# Reshaping a nanobody against a DUF386 protein

The target is a DUF386 domain-containing protein from Oceanispirochaeta: MILDTMAQAARYEAIHPRFKAAFDFIRNTDLSAIEVGRYEIDGTDVFALVQSYPSKAIEEKVFEAHKNYIDIQYIIEGVEMMGYTLPEKLTVQTPYNPEKDCEFYDHAEMTECIVESGTYAIFFPEDPHKPGCTVSGKAASNVKKLVLKIKL

The starting nanobody, numbered sequentially along its chain: EVQLVESGGGLVQAGGSLRLSCAASGRILDDYLMGWFRQAPGKERTFVARINWSTGSTYYADSVKGRFTISRDNAKNTVYLQMNSLKPEDTAIYYCAARPLSYRGNERDYWGQGTQVTVSS

Backbone model:
Amino acid sequence: MILDTMAQAARYEAIHPRFKAAFDFIRNTDLSAIEVGRYEIDGTDVFALVQSYPSKAIEEKVFEAHKNYIDIQYIIEGVEMMGYTLPEKLTVQTPYNPEKDCEFYDHAEMTECIVESGTYAIFFPEDPHKPGCTVSGKAASNVKKLVLKIKL
Amino acid sequence: EVQLVESGGGLVQAGGSLRLSCAASGRILDDYLMGWFRQAPGKERTFVARINWSTGSTYYADSVKGRFTISRDNAKNTVYLQMNSLKPEDTAIYYCAARPLSYRGNERDYWGQGTQVTVSS
């Protein structure tokens, strides 16, 4: 997994040709004005989901992973904690659903990654994550988030 | 649209038991977590327990683990919280909630109006 800012985004464009299209969406879109919804960038190969929600207690959330897409989760407004742990520490709670490209896991001890407005995390298929969590010791945050999906 | 209605709250002595029910009107989607939350006077609402609507997988707050049991009856569109070995610290308004496993679009949270549980010492 990667935690970084847009200043370093060009470095990651060497990983996969589709990363540039995803980061260009961030560069070229008025994210403060964008509405919740799904946006096609390059058909189903690169698309964006804009989400808005209050952050939730760690105990309410589950770990998730994706098999066919890389996630770039960019925080537009607010702040959330995204939990990360190694896949071998997790037990499947909800088996993989190919229509949603998602598998869910029970809670385990994790690294807490605080992701603030203007920062992003990159989660590869081997990177199970618990997004949308309230930062420990803080009140819930209203989060506007961009999730870029990059097909492998 | 889902509406959630809690019932089963009341006054009980410490060490006693209560069973809360949460009846849902409308269809609960397979990728939702059903849960119970509580709010003591002057405090923030806190997590109690959750159950995966489709798989039945459960998770509990440490403060209630071993004393409370969450369950579901999909045919009756109902979630239950069996509360045993009640303590005065369990006194709160208990809220039922339906929340998605993850937000992928226009998924939304649903909350009940709450039911009071009072545990006398």

All structures and binding outcomes here are computed predictions, not measurements.

## 1. N52T

Does N52T, in CDR2, loosen the binder's predicted hold on the target? No, the modelled hold becomes firmer, and this design becomes the baseline.

Asparagine hydrogen-bonds to target Q93 and T94, while the shorter threonine reaches only Q93. The benefit may be indirect, since binder L101 now rests against target T94 and binder R104 against target K100.

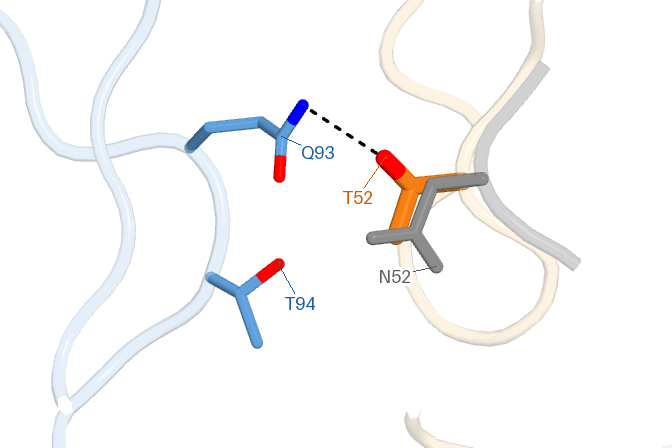
N52T beside target Q93 and T94, with the old side chain gray, the new one orange and target residues blue. These views use one predicted model apiece and draw its polar contacts as dashes; the text goes by what most predictions agree on, which may be fewer bonds.

## 2. R99W and R104E

Good or bad for predicted binding: R99W with R104E, both in CDR3? Very good, and both are carried forward.

W99 trades arginine's salt bridge with target E60 for packing against that residue and a hydrogen bond to its backbone. R104 lay against target K100, whereas E104 only grazes L49, Q51 and K100. Removing positive charge near the target's lysines may help, but this step cannot divide the credit between the replacements.

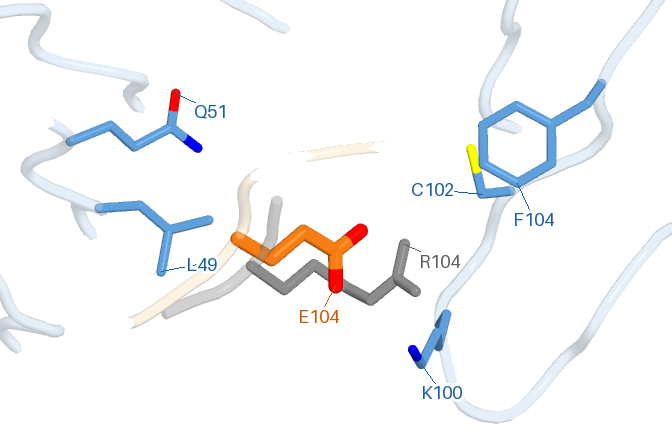
R104E with target L49, Q51, K100, C102 and F104.

## 3. Y103I

Would swapping the baseline for the Y103I variant improve predicted binding? Yes, and isoleucine stays in CDR3 for the next step.

Tyrosine leans on target K56, while isoleucine settles against Q51 and Y53. The backbone hydrogen bond to target Q51 survives. A more compact side chain seems to fit this spot better.

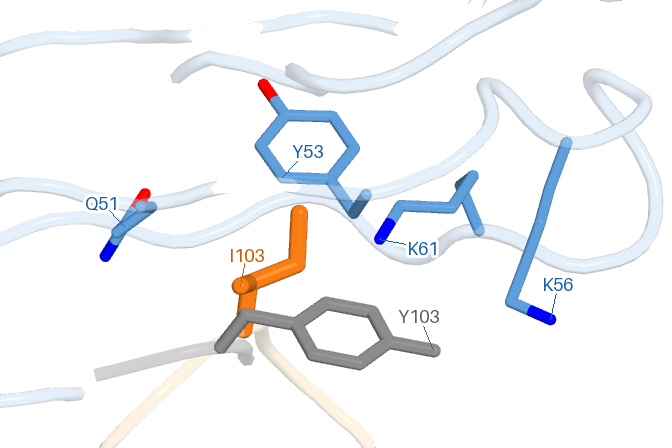
Y103I with target Q51, Y53, K56 and K61.

## 4. S102N and D109S

Do S102N and D109S, both in CDR3, weaken the modelled hold? No, it is about the same, so the baseline stands.

N102 keeps serine's contact with target F104 and adds packing and a hydrogen bond with E64. S109 gives up aspartate's salt bridge to target K56 and finds no steady partner. A gain and a loss may cancel, or neither may matter much.

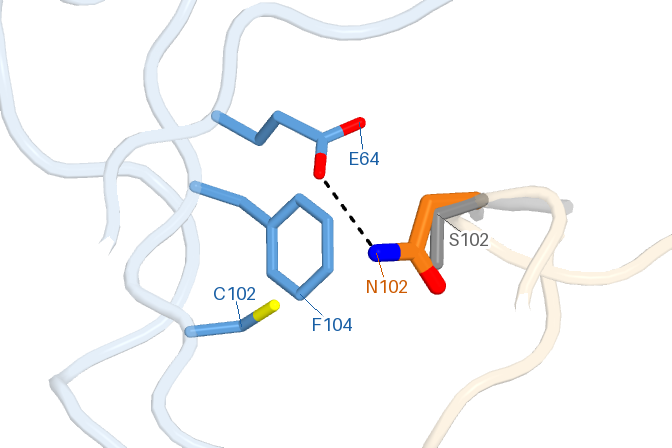
S102N with target E64, C102 and F104.

## 5. I103S

Is I103S good or bad for predicted binding? Good, and it joins the baseline.

Serine gives up isoleucine's packing on target Q51 and Y53 but keeps the backbone bond to Q51. It also hydrogen-bonds to target E64 through both hydroxyl and backbone. Next door, binder E104 gains hydrogen bonds to target Q51 and H66. A small polar residue probably lets the loop nestle into this polar patch.

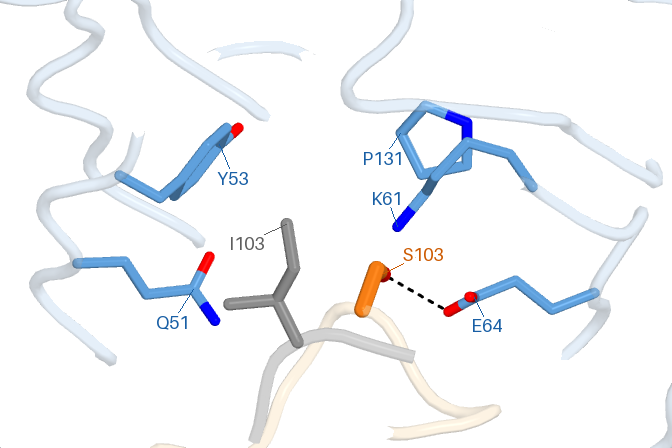
I103S with target Q51, Y53, K61, E64 and P131.

## 6. N106L

Would trading the baseline for N106L give a better predicted binder? No, it is a sideways move and is not kept.

This CDR3 asparagine only brushes target V36, whereas leucine lies against G37. Binder S103 and E104 pick up some packing, but E104 loses its backbone bond to target Q51. The extra contact brings no clear benefit.

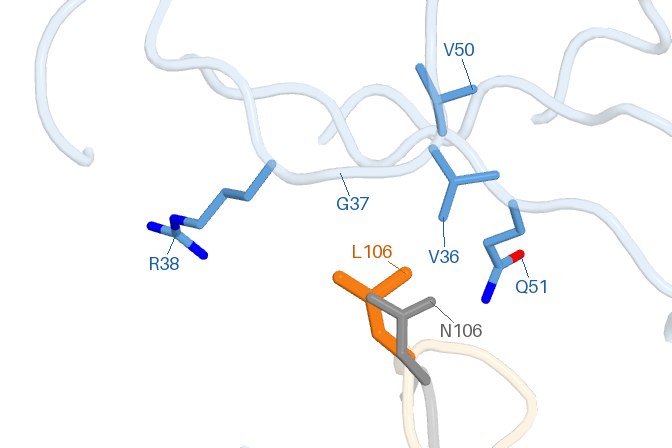
N106L with target V36, G37, R38, V50 and Q51.

## 7. E104R

Does E104R reduce the predicted hold? Yes, so the glutamate stays.

In the baseline, binder E104 packs against target L49, hydrogen-bonds to H66 and forms a salt bridge with K149, despite the nearby acids E64 and D71. Arginine finds the backbone of target K100 but puts a positive charge near K149, and binder S103 loses its bonds to target E64. This isolated reversal suggests that R104E contributed in step 2.

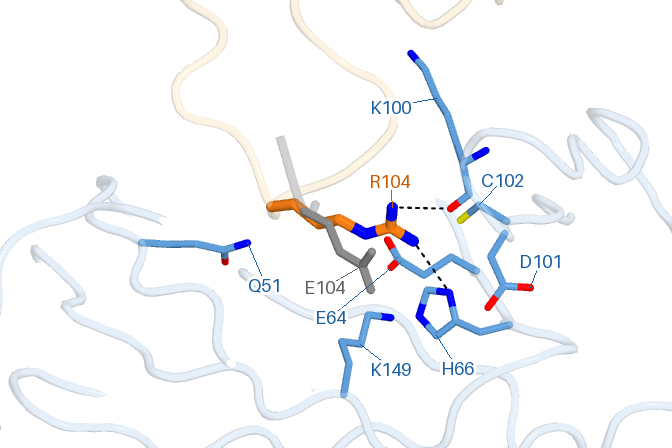
E104R with target Q51, E64, H66, K100 and K149.

## 8. N106T

Good or bad for modelled binding: N106T? Neither, and the baseline is unchanged.

Asparagine's faint touch on target V36 gives way to no steady contact, and binder E104 again loses its backbone bond to target Q51. With leucine also neutral, position 106 appears to contribute little.

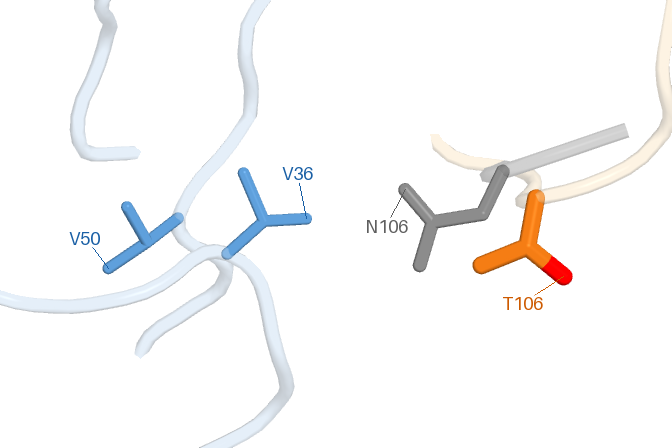
N106T with target V36 and V50.

## 9. L101W

Would the L101W variant be a predicted improvement on the baseline? No, it is a large setback and is dropped.

This CDR3 leucine sits among target V62, T94 and F104, and tryptophan touches the same residues. However, binder R50 loses its bond to the backbone of target K61, and binder S102 comes off target F104. The bulky ring may push its neighbours out of place.

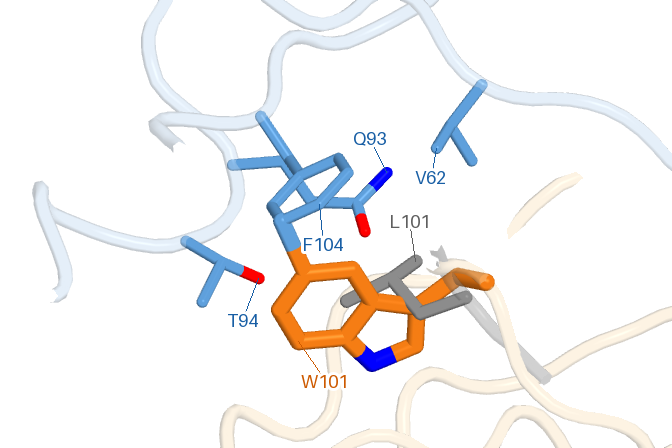
L101W with target V62, Q93, T94 and F104.

## 10. L101N

Does L101N weaken the computed hold? Yes, so leucine remains.

Asparagine still touches target V62 and F104, and swaps leucine's packing on T94 for hydrogen bonds to Q93 and T94. New polar contacts form elsewhere too, but binder T55 and S57 lose their packing on target T94 and Q93, and binder S103 loses its backbone bond to target E64. Together with step 9, this suggests the site wants both leucine's size and its nonpolar surface.

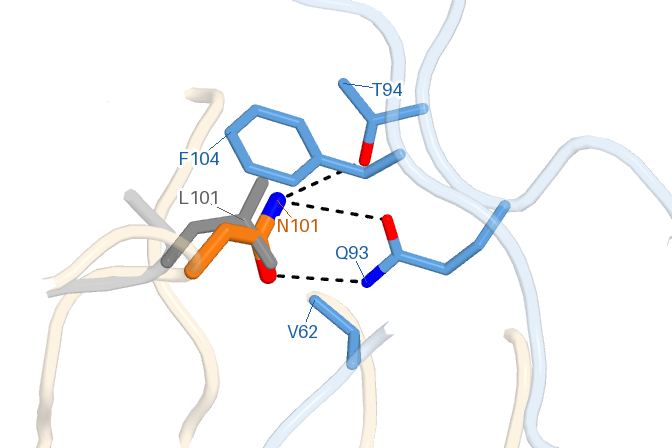
L101N with target V62, Q93, T94 and F104.

## 11. E104K

Is E104K good or bad for predicted binding? Bad, and it is set aside.

Lysine merely skims target Q51 and K100, giving up glutamate's links to H66 and K149. Binder S103 also lets go of target E64, and binder L101 of target T94. As with arginine, the neighbouring target acids do not seem to make a positive charge welcome.

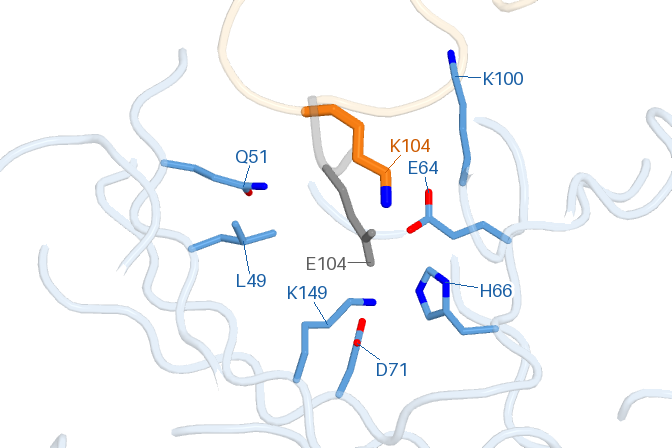
E104K with target L49, Q51, E64, H66, D71, K100 and K149.

## 12. E104T

Would exchanging the baseline for E104T improve predicted binding? No, it is a setback, and E104 is retained.

Short, neutral threonine hardly reaches target Q51 and makes neither the H66 bond nor the K149 salt bridge. Binder S103 loses its backbone bond to target E64. Avoiding positive charge is apparently not enough: glutamate's own reach and charge seem to matter.

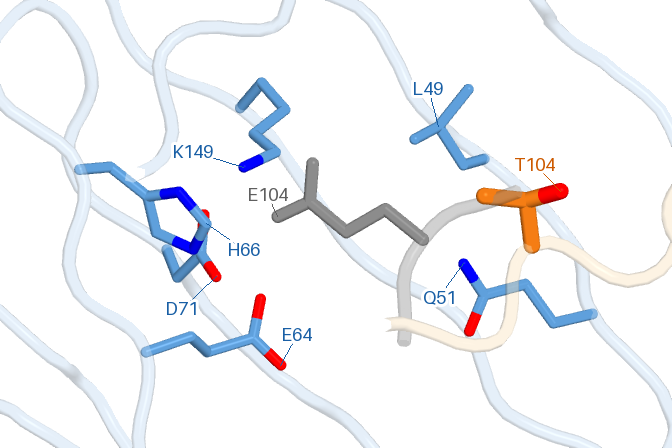
E104T with target L49, Q51, E64, H66, D71 and K149.

## 13. S102P

Does S102P loosen the predicted hold? Yes, greatly, so serine stays.

Proline extends serine's packing on target F104 to V62 and E64, and binder E104 gains a salt bridge with target R38. Yet binder S103 loses its bonds to target E64, and E104 its backbone bond to target Q51. Since asparagine was tolerated here in step 4, proline's rigid backbone is the likely problem.

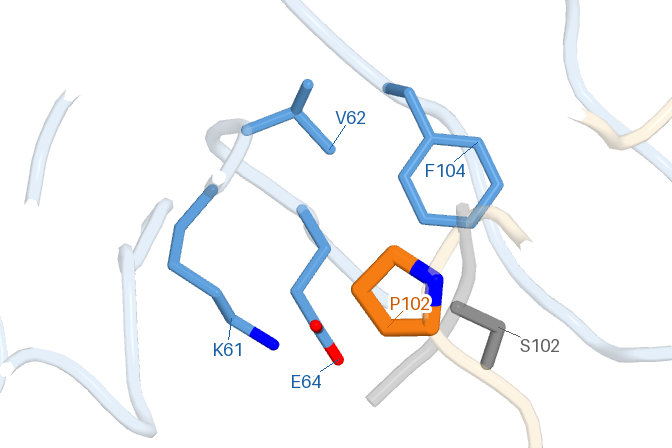
S102P with target K61, V62, E64 and F104.

## 14. R50L and L101Y

Good or bad for computed binding: R50L in CDR2 with L101Y in CDR3? Very bad, and neither is kept.

R50 packs on target E60 and hydrogen-bonds to the backbone of E59 and K61, while leucine scarcely meets E59. Y101 keeps leucine's partners, target V62, T94 and F104, but binder T52 and S57 lose their contacts with target Q93. Either the missing arginine or another large ring at 101 could be responsible.

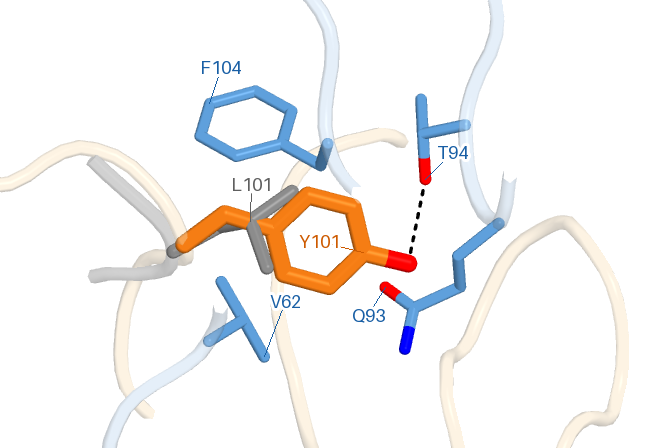
L101Y with target V62, Q93, T94 and F104.

## 15. L33I

Would switching to L33I, in CDR1, improve predicted binding? No, it is about level, and the baseline holds.

Both side chains sit at the fringe of target E60 and V62, which may be why the swap matters so little. Binder G105 gains a backbone bond to target Q51 without clear benefit.

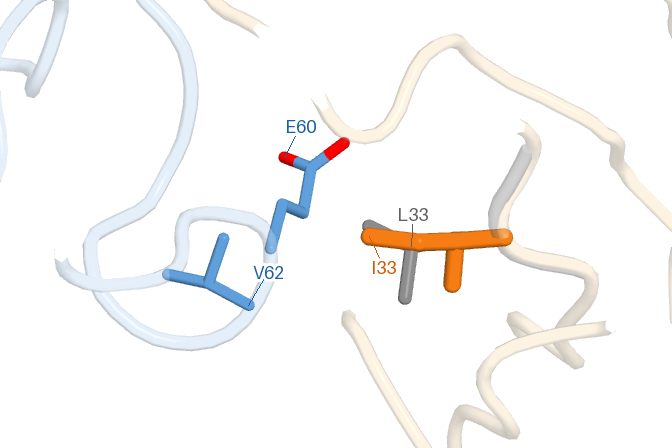
L33I with target E60 and V62.

## What this target wants

The best design comes from step 5. It carries N52T, R99W, Y103S and R104E, and is predicted to bind far better than the start, with a confidently modelled interface.

Its sequence is: EVQLVESGGGLVQAGGSLRLSCAASGRILDDYLMGWFRQAPGKERTFVARITWSTGSTYYADSVKGRFTISRDNAKNTVYLQMNSLKPEDTAIYYCAAWPLSSEGNERDYWGQGTQVTVSS

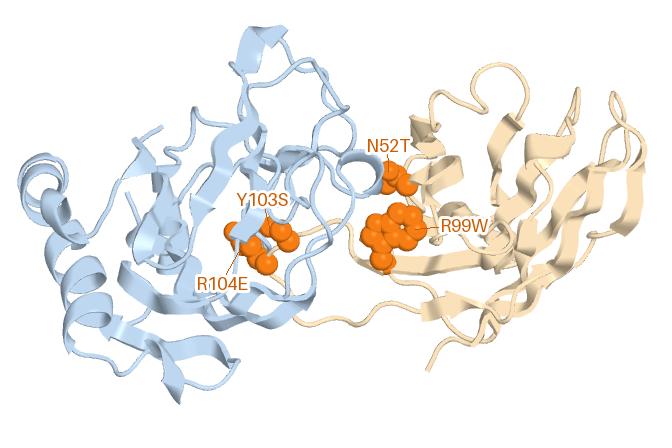
The final complex, with the target pale blue, the binder pale orange and side chains that differ from the start as orange spheres.

The predictions favor an interface centred on CDR3. At binder position 101 they favor a medium-sized nonpolar leucine against target V62, T94 and F104. Position 103 does best with a small serine bonded to target Q51 and E64, and position 104 with a glutamate reaching target H66 and K149.

Around that core, they favor threonine at binder position 52 beside target Q93. Binder W99 and R50, both gripping the target backbone around E60, are worth keeping, though neither was changed alone. Binder positions 33 and 106 look tolerant.

The predictions argue against a large ring or asparagine at 101, proline at 102, and a basic residue or threonine at 104. Added contacts are no guarantee of progress: every variant that loses the backbone bond between binder S103 and target E64 is predicted to bind less well, whatever it gains elsewhere.